Substitutions in a nanobody directed at an archaeal phosphotyrosine protein phosphatase

Target phosphatase: MKVLFVCNQNRHRSKTAEDIFKNKFEVKSAGLYNENPVTISQMEWADIIVVMEDSQRSEIAKRFPKQYMQKQIVSLDIPDIYSYGQPELVSLLKSRMNNLILATH

Starting nanobody: QWQLVESGGGLVQAGGSLRLSCTASGFTLSDHDSGWYRQTAGNEREWVAFIGTDGRTAYADSVKGRFTISRDNAKNTVYLQMNSLKPEDTAVYYCATKVWRGKVSFTYWGQGTPVTVSS

Predicted starting complex, target first:
């Protein structure tokens, strides 16, 4: 299963998620507002798109209406207050992913 | 139970027009983002058009300027007005609605309505 993790900058939340879950899934991560924003190719590649907050799902609908309508999208509701690899972020990612993604598959 | 029902398909000559309808029952369409897709035999569904809850629209390049998506909230219906039809537009047309249950999204599809454009 191919999972694309998306946050705003691809520095902390989505990057940490990519590192955690690369042993369970085929994973990539991307940002919406960084120097190399998420692409149509990455959106098409994914089986599931995981965003960190609801504003990001709205932005995906705006930029990628086709993929937004076709793909399963999950919002983990994880605020942008954590550093890369922070233990609390790792714990929250594992818990939210387990409840939303792993339970639906 | 939630349903999407497409109608308005049929046979039309090239250069003609059709209006497709997608009526929802069991839920309010205006609360959700919606779109149209089309499919020919042996191929994946092709995206055609999108309409958001905010009324923003988007179209595939192959239909821009010829097709218009709209929504009538009082009738709980999304439309696809198809003008200047070409034989390449021949397909089964599907209505789609993106539904969020909390933090997980699902896509609901209609049964499809066939459109044949003869030359």
């Amino acid at each position: 299963m191919k999972v694309l993790f998306v946050c705003n900058q691809n520095r902390h939340r989505s990057k940490t998620a990519e590192d955690i879950f690369k042993n369970k899934f085929e994973v990539k991560s991307a940002g919406l507002y960084n120097e190399n924003p998420v692409t149509i190719s990455q959106m098409e590649w994914a089986d599931i798109i995981v965003v960190m907050e609801d504003s990001q799902r709205s932005e995906i609908a705006k930029r990628f209406p086709k993929q937004y309508m076709q793909k399963q999208i999950v919002s983990l509701d994880i605020p942008d207050i954590y550093s890369y690899g922070q233990p609390e972020l790792v714990s929250l990612l594992k818990s939210r992913m387990n409840n939303l993604i792993l339970a639906t598959h | 139970q939630w349903q999407l029902v497409e109608s308005g398909g049929g046979l039309v000559q090239a250069g003609g027009s059709l209006r497709l309808s997608c009526t929802a029952s069991g839920f309010t369409l205006s609360d959700h983002d919606s779109g149209w897709y089309r499919q020919t035999a042996g191929n994946e569904r092709e995206w055609v058009a999108f309409i958001g809850t905010d009324g923003r629209t988007a179209y595939a390049d192959s239909v821009k300027g010829r097709f218009t998506i709209s929504r009538d909230n009082a009738k709980n219906t999304v439309y696809l007005q198809m003008n200047s039809l070409k034989p390449e537009d021949t397909a089964v047309y599907y209505c789609a609605t993106k539904v969020w249950r909390g933090k997980v999204s699902f896509t609901y599809w209609g049964q499809g309505t066939p459109v044949t454009v003869s030359s």

The site comprises helical target residues from Asp54 to Gln70, the Ile73 to Ser75 strand with its flanking loops, and Leu100 on another helix. The binder's CDR3 runs along the strand, while CDR1, CDR2 and framework residues face target Pro65, Tyr68 and Met69. Numbering is sequential along each chain and follows no antibody scheme.

All structures and outcomes are computed, not measured in an assay. Each variant is made from, and compared with, the best binder so far, called the parent.

The first variant combines Gly102 to Thr and Ser105 to Gly in CDR3. Gly102 grazes target Arg57, while Ser105 packs against target Ile73 and hydrogen-bonds to its backbone through both main chain and side chain. Predicted binding deteriorates sharply. Thr102 remains peripheral and Gly105 keeps only the main-chain bond. The missing hydroxyl may matter, though the two substitutions are not separated.

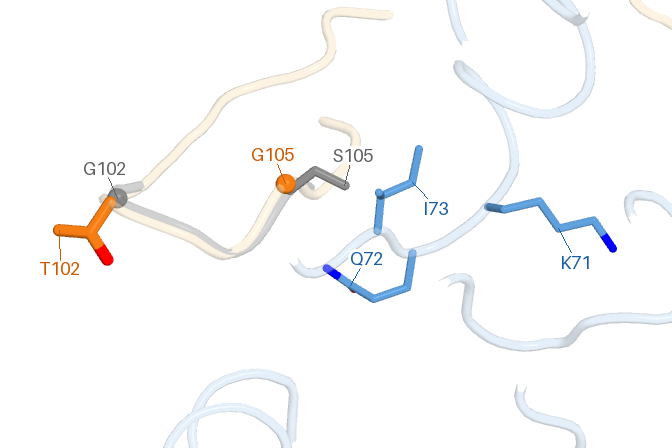
Ser105 to Gly and Gly102 to Thr, with old side chains in gray, new ones in orange and target Lys71, Gln72 and Ile73 in blue. These views use one predicted model apiece and draw its polar contacts as dashes; some don't hold up in repeat predictions, and the text doesn't count them.

Ala96 to Phe and Thr107 to Phe enlarge two CDR3 residues. Ala96 brushes target Met69, and Thr107 hydrogen-bonds to that residue's backbone. Carrying both, the nanobody is predicted to bind far worse than the parent. The complex cannot be modelled reliably, so crowding by the rings is only a conjecture.

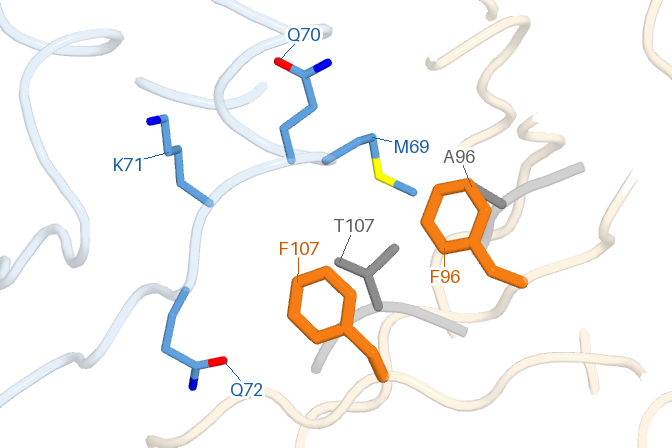
Thr107 to Phe and Ala96 to Phe, with target Met69 to Gln72.

Arg56 to Glu in CDR2 accompanies Lys103 to His in CDR3. Arg56 bonds to the target's Ala61 backbone and lies against Lys62; Lys103 forms a salt bridge with target Asp54 and contacts Ser75 and Asp77. For this variant, modelled binding weakens. Glu56 hardly reaches the target, and His103 keeps backbone pairing with Ser75 but lacks the salt bridge. Either loss could be responsible.

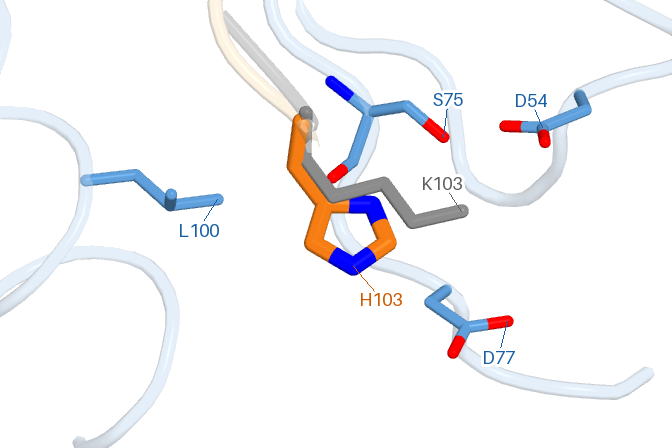
Lys103 to His, with target Asp54, Ser75, Asp77 and Leu100.

Ala96 to Gly removes a methyl group from a residue at the fringe of target Met69. In silico, this should lower affinity. The contacts are unchanged and offer no explanation, although glycine might loosen the base of CDR3.

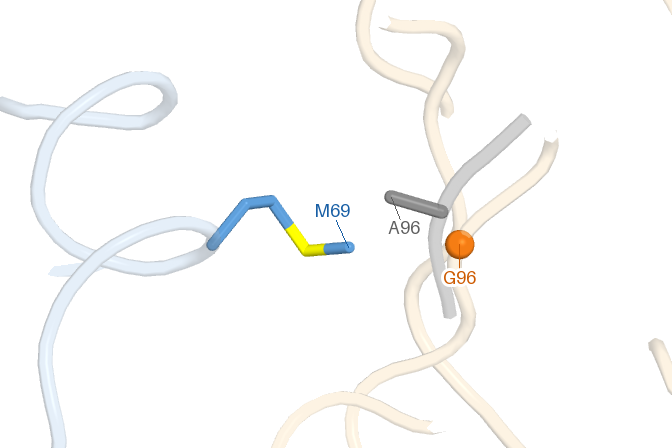
Ala96 to Gly, with target Met69.

Asp33 to Tyr in CDR1 is paired with Ala58 to Lys in CDR2. Asp33 hydrogen-bonds to and rests against target Tyr68, and Ala58 sits on target Pro65. The prediction is that binding is down. Tyr33 meets target Ala61 and Tyr68 without the hydrogen bond, and Lys58 only skims Pro65. Despite gains in CDR3, binder Tyr37, Trp47 and Phe50 each lose a contact, suggesting that added bulk displaces this face.

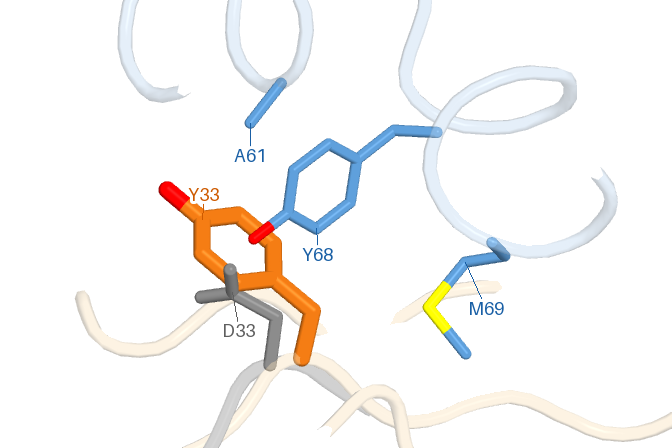
Asp33 to Tyr, with target Ala61, Tyr68 and Met69.

Phe50 to Pro replaces a CDR2 ring that covers target Pro65, Tyr68 and Met69. Computed binding deteriorates. Proline scarcely reaches this patch, and binder Tyr37 and Arg56 lose their bonds to the target backbone. The ring probably supplies nonpolar packing that also steadies its neighbours.

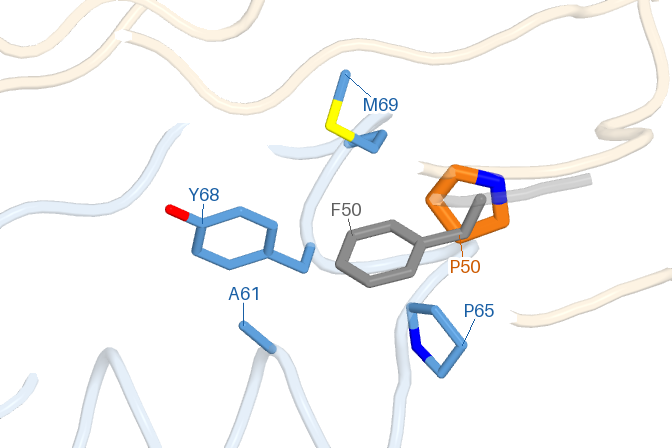
Phe50 to Pro, with target Pro65, Tyr68 and Met69.

Ala58 to Met comes with Trp100 to Gln in CDR3. Ala58 touches target Pro65, while Trp100 lies against target Arg57 and Ile73 and hydrogen-bonds to Tyr68. This binder is expected to bind much worse than the parent. Met58 still touches Pro65, but Gln100 offers only a hydrogen bond to Arg57. Loss of the broad indole surface is a plausible cause, though not isolated here.

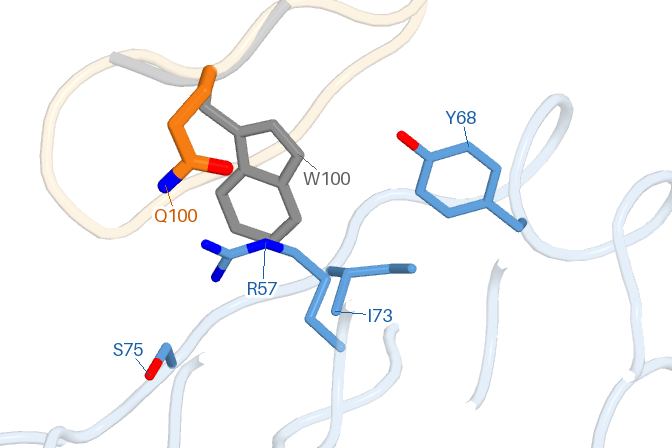
Trp100 to Gln, with target Arg57, Tyr68 and Ile73.

Thr97 to Gln and Gly102 to Tyr alter CDR3 residues that lightly touch target Met69 and Arg57, respectively. For this variant, predicted binding improves. Gln97 stays marginal, Tyr102 brushes target Leu100, and binder Val104 gains packing against target Gln72. The loop may settle better along the strand, but neither substitution can be credited alone. Both are carried forward in the new parent.

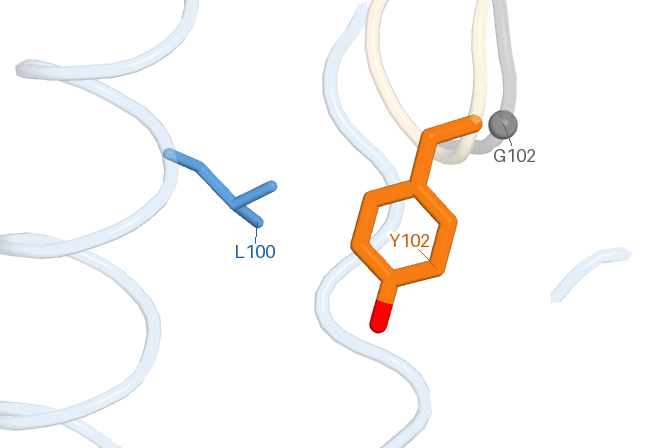
Gly102 to Tyr, with target Leu100.

Val104 to Gly is combined with Thr107 to Lys. In CDR3, Val104 nestles among target Gln72, Val74, Leu100 and Thr104, and Thr107 bonds to the target's Met69 backbone. In silico, the pair should greatly lower affinity. Lys107 keeps that bond, but Gly104 makes only glancing contact, and binder Trp100 trades its bond to target Tyr68 for one to Asp54. Lost nonpolar packing probably contributes.

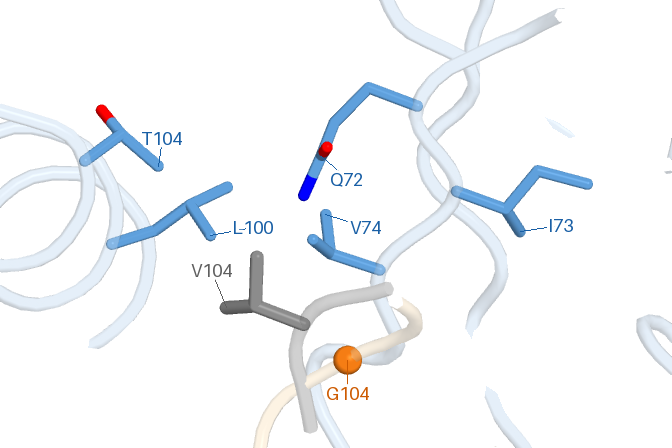
Val104 to Gly, with target Gln72, Val74, Leu100 and Thr104.

His32 to Tyr in CDR1 accompanies Lys103 to Gly. His32 has no persistent target contact, whereas Lys103 pairs with target Asp54 and lies along Ser75, Asp77 and Leu100. Binding is predicted to be far down. Tyr32 remains unengaged, and Gly103 retains only the backbone bond to Ser75. A new salt bridge from binder Asp33 to target Arg57 apparently cannot offset the CDR3 losses.

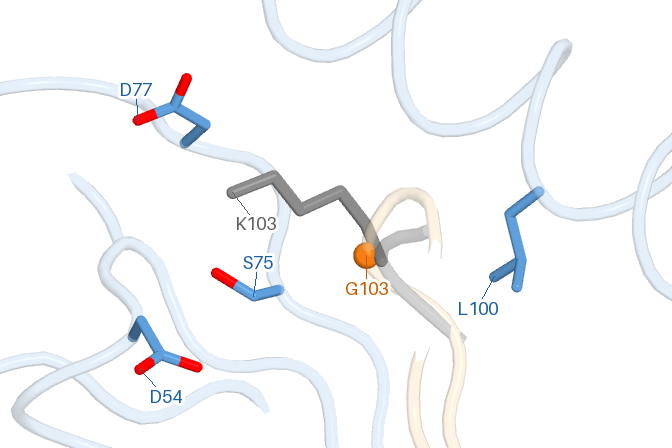
Lys103 to Gly, with target Asp54, Ser75, Asp77 and Leu100.

Val104 to Ile lengthens the side chain lying among target Gln72, Val74, Leu100 and Thr104. Modelled binding remains comparable. Isoleucine touches the same residues, so the site seems to accept an extra carbon without rewarding it. The parent keeps valine.

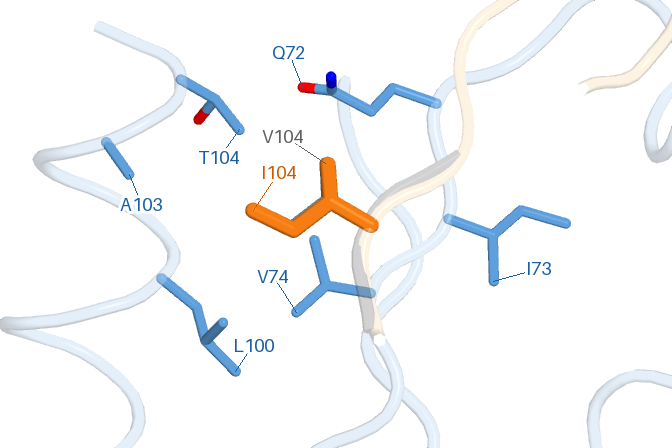
Val104 to Ile, with target Gln72, Val74, Leu100 and Thr104.

Trp100 to Ser removes the indole that engages target Arg57, Tyr68 and Ile73. With this substitution alone, the nanobody is predicted to bind far worse than the parent. Ser100 makes no lasting contact, and binder Ser105 loses hydrogen bonds to target Gln72 and Ile73. Tryptophan therefore appears both to grip the target and to brace the loop.

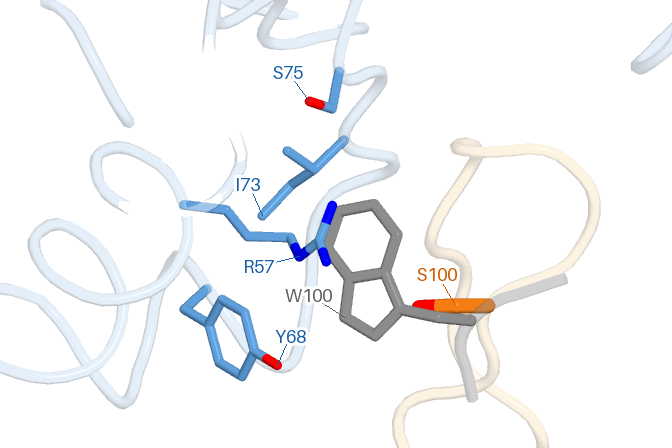
Trp100 to Ser, with target Arg57, Tyr68 and Ile73.

Phe50 to Trp is paired with Ser105 to Leu. Phe50 covers target Pro65, Tyr68 and Met69, and Ser105 bonds to target Gln72 and Ile73. For this variant, computed binding deteriorates greatly. Trp50 no longer packs against Tyr68; Leu105 does, but of its hydrogen bonds only the main-chain link to Ile73 survives. Framework contacts also rearrange, suggesting that one or both side chains are too large.

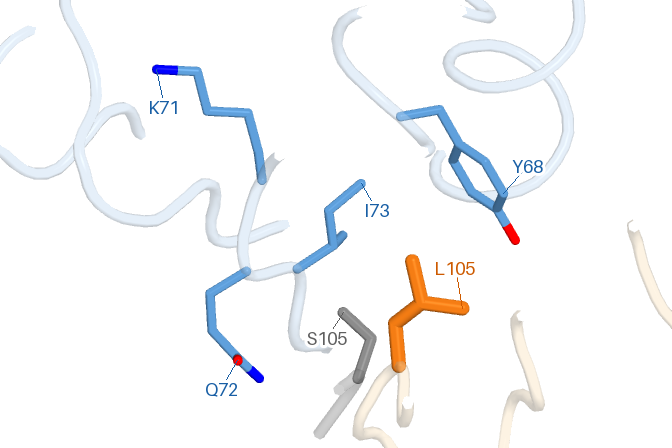
Ser105 to Leu, with target Tyr68, Gln72 and Ile73.

Lys103 to Gly, now alone, removes the side chain that reaches target Asp54, Ser75, Asp77 and Leu100. In silico, affinity should fall steeply. The backbone bond to Ser75 persists and contacts elsewhere hold, which points to the lysine's charge and long aliphatic stem, and perhaps to glycine's flexibility.

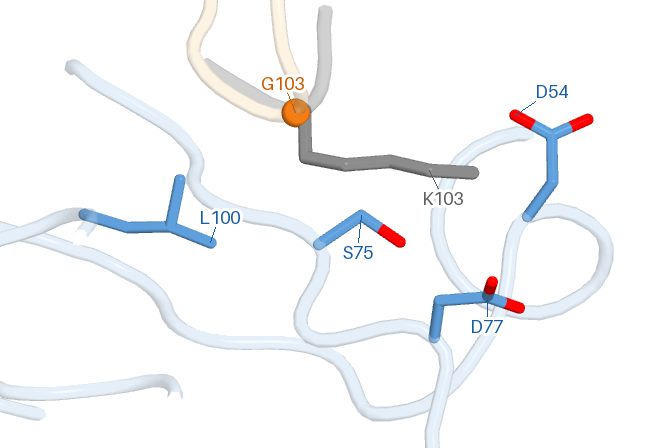
Lys103 to Gly, with target Asp54, Ser75, Asp77 and Leu100.

Ser34 to Asp places a carboxylate at a CDR1 position that grazes target Met69. The prediction is that binding is up. Asp34 is just as peripheral, but binder framework residue Trp109 now rests against target Gln70. The local contacts do not explain the gain, which may be indirect. Asp34 is carried forward in the new parent.

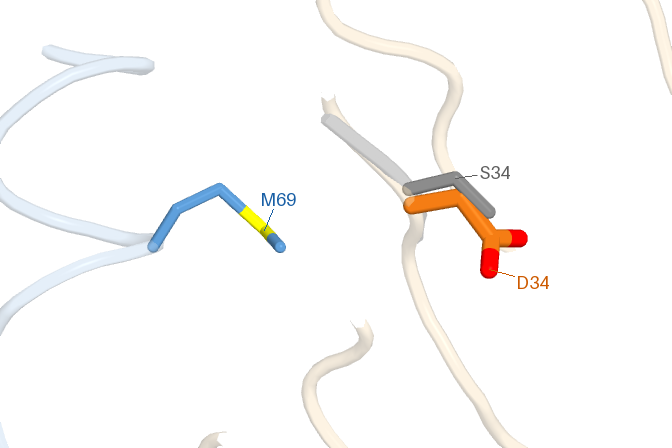
Ser34 to Asp, with target Met69.

Asp33 to Phe replaces a hydrogen-bonding partner of target Tyr68 with a nonpolar ring. Predicted binding deteriorates severely. No dependable arrangement of the complex emerges, so the new contacts are unknown.

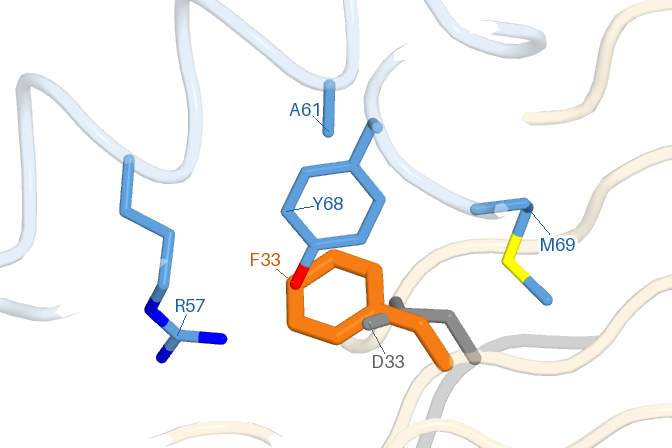
Asp33 to Phe, with target Arg57, Ala61, Tyr68 and Met69.

Asp33 to Met puts a flexible nonpolar chain at the same contact with target Tyr68. This binder is expected to bind far worse than the parent. Met33 touches target Pro65, Tyr68 and Met69 without the hydrogen bond, and binder Tyr37, Trp47 and Phe50 lose contacts, as in the Tyr33 variant. Together, the replacements suggest that this position needs a small polar acceptor.

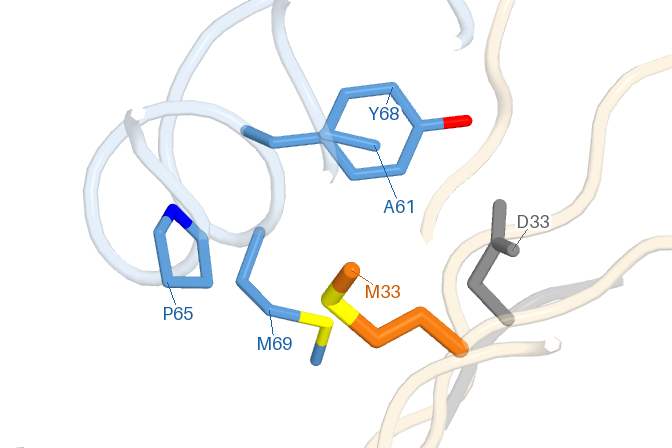
Asp33 to Met, with target Pro65, Tyr68 and Met69.

The best design carries Ser34 to Asp, Thr97 to Gln and Gly102 to Tyr. It is predicted to bind far better than the starting nanobody, through a confidently modelled interface in which Tyr102 packs against target Leu100.

Final nanobody: QWQLVESGGGLVQAGGSLRLSCTASGFTLSDHDDGWYRQTAGNEREWVAFIGTDGRTAYADSVKGRFTISRDNAKNTVYLQMNSLKPEDTAVYYCAQKVWRYKVSFTYWGQGTPVTVSS

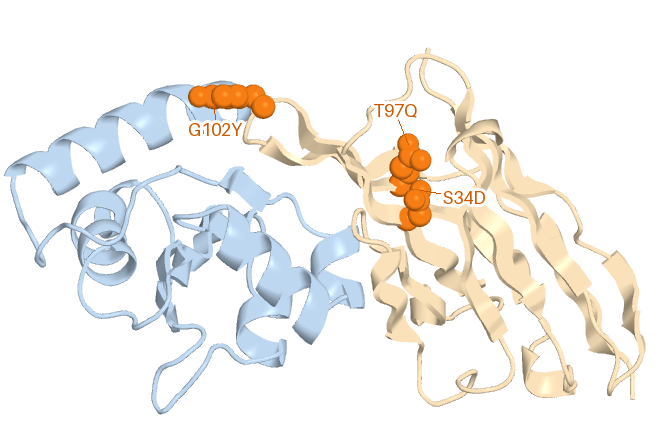
The final complex, with the target in pale blue, the binder in pale orange and side chains that differ from the start as orange spheres.

Against this target, the predictions favor a CDR3 that pairs its backbone with the Ile73 to Ser75 strand. Binder position 100 needs a large aromatic donor such as tryptophan, and position 103 a long cation that reaches target Asp54. Valine or isoleucine suits position 104 and a small hydroxyl suits 105, although the losses at both come from paired substitutions. On the helical face, the predictions favor binder Asp33 bonded to target Tyr68, and binder Phe50 over target Pro65, Tyr68 and Met69, with alanine retained at binder position 96.

The predicted gains come from the binder's margins, with Asp34 and with Gln97 and Tyr102 together. The changes to avoid are trimming the main contact side chains, placing bulky or nonpolar residues at position 33, and giving up well-placed hydrogen bonds for extra packing.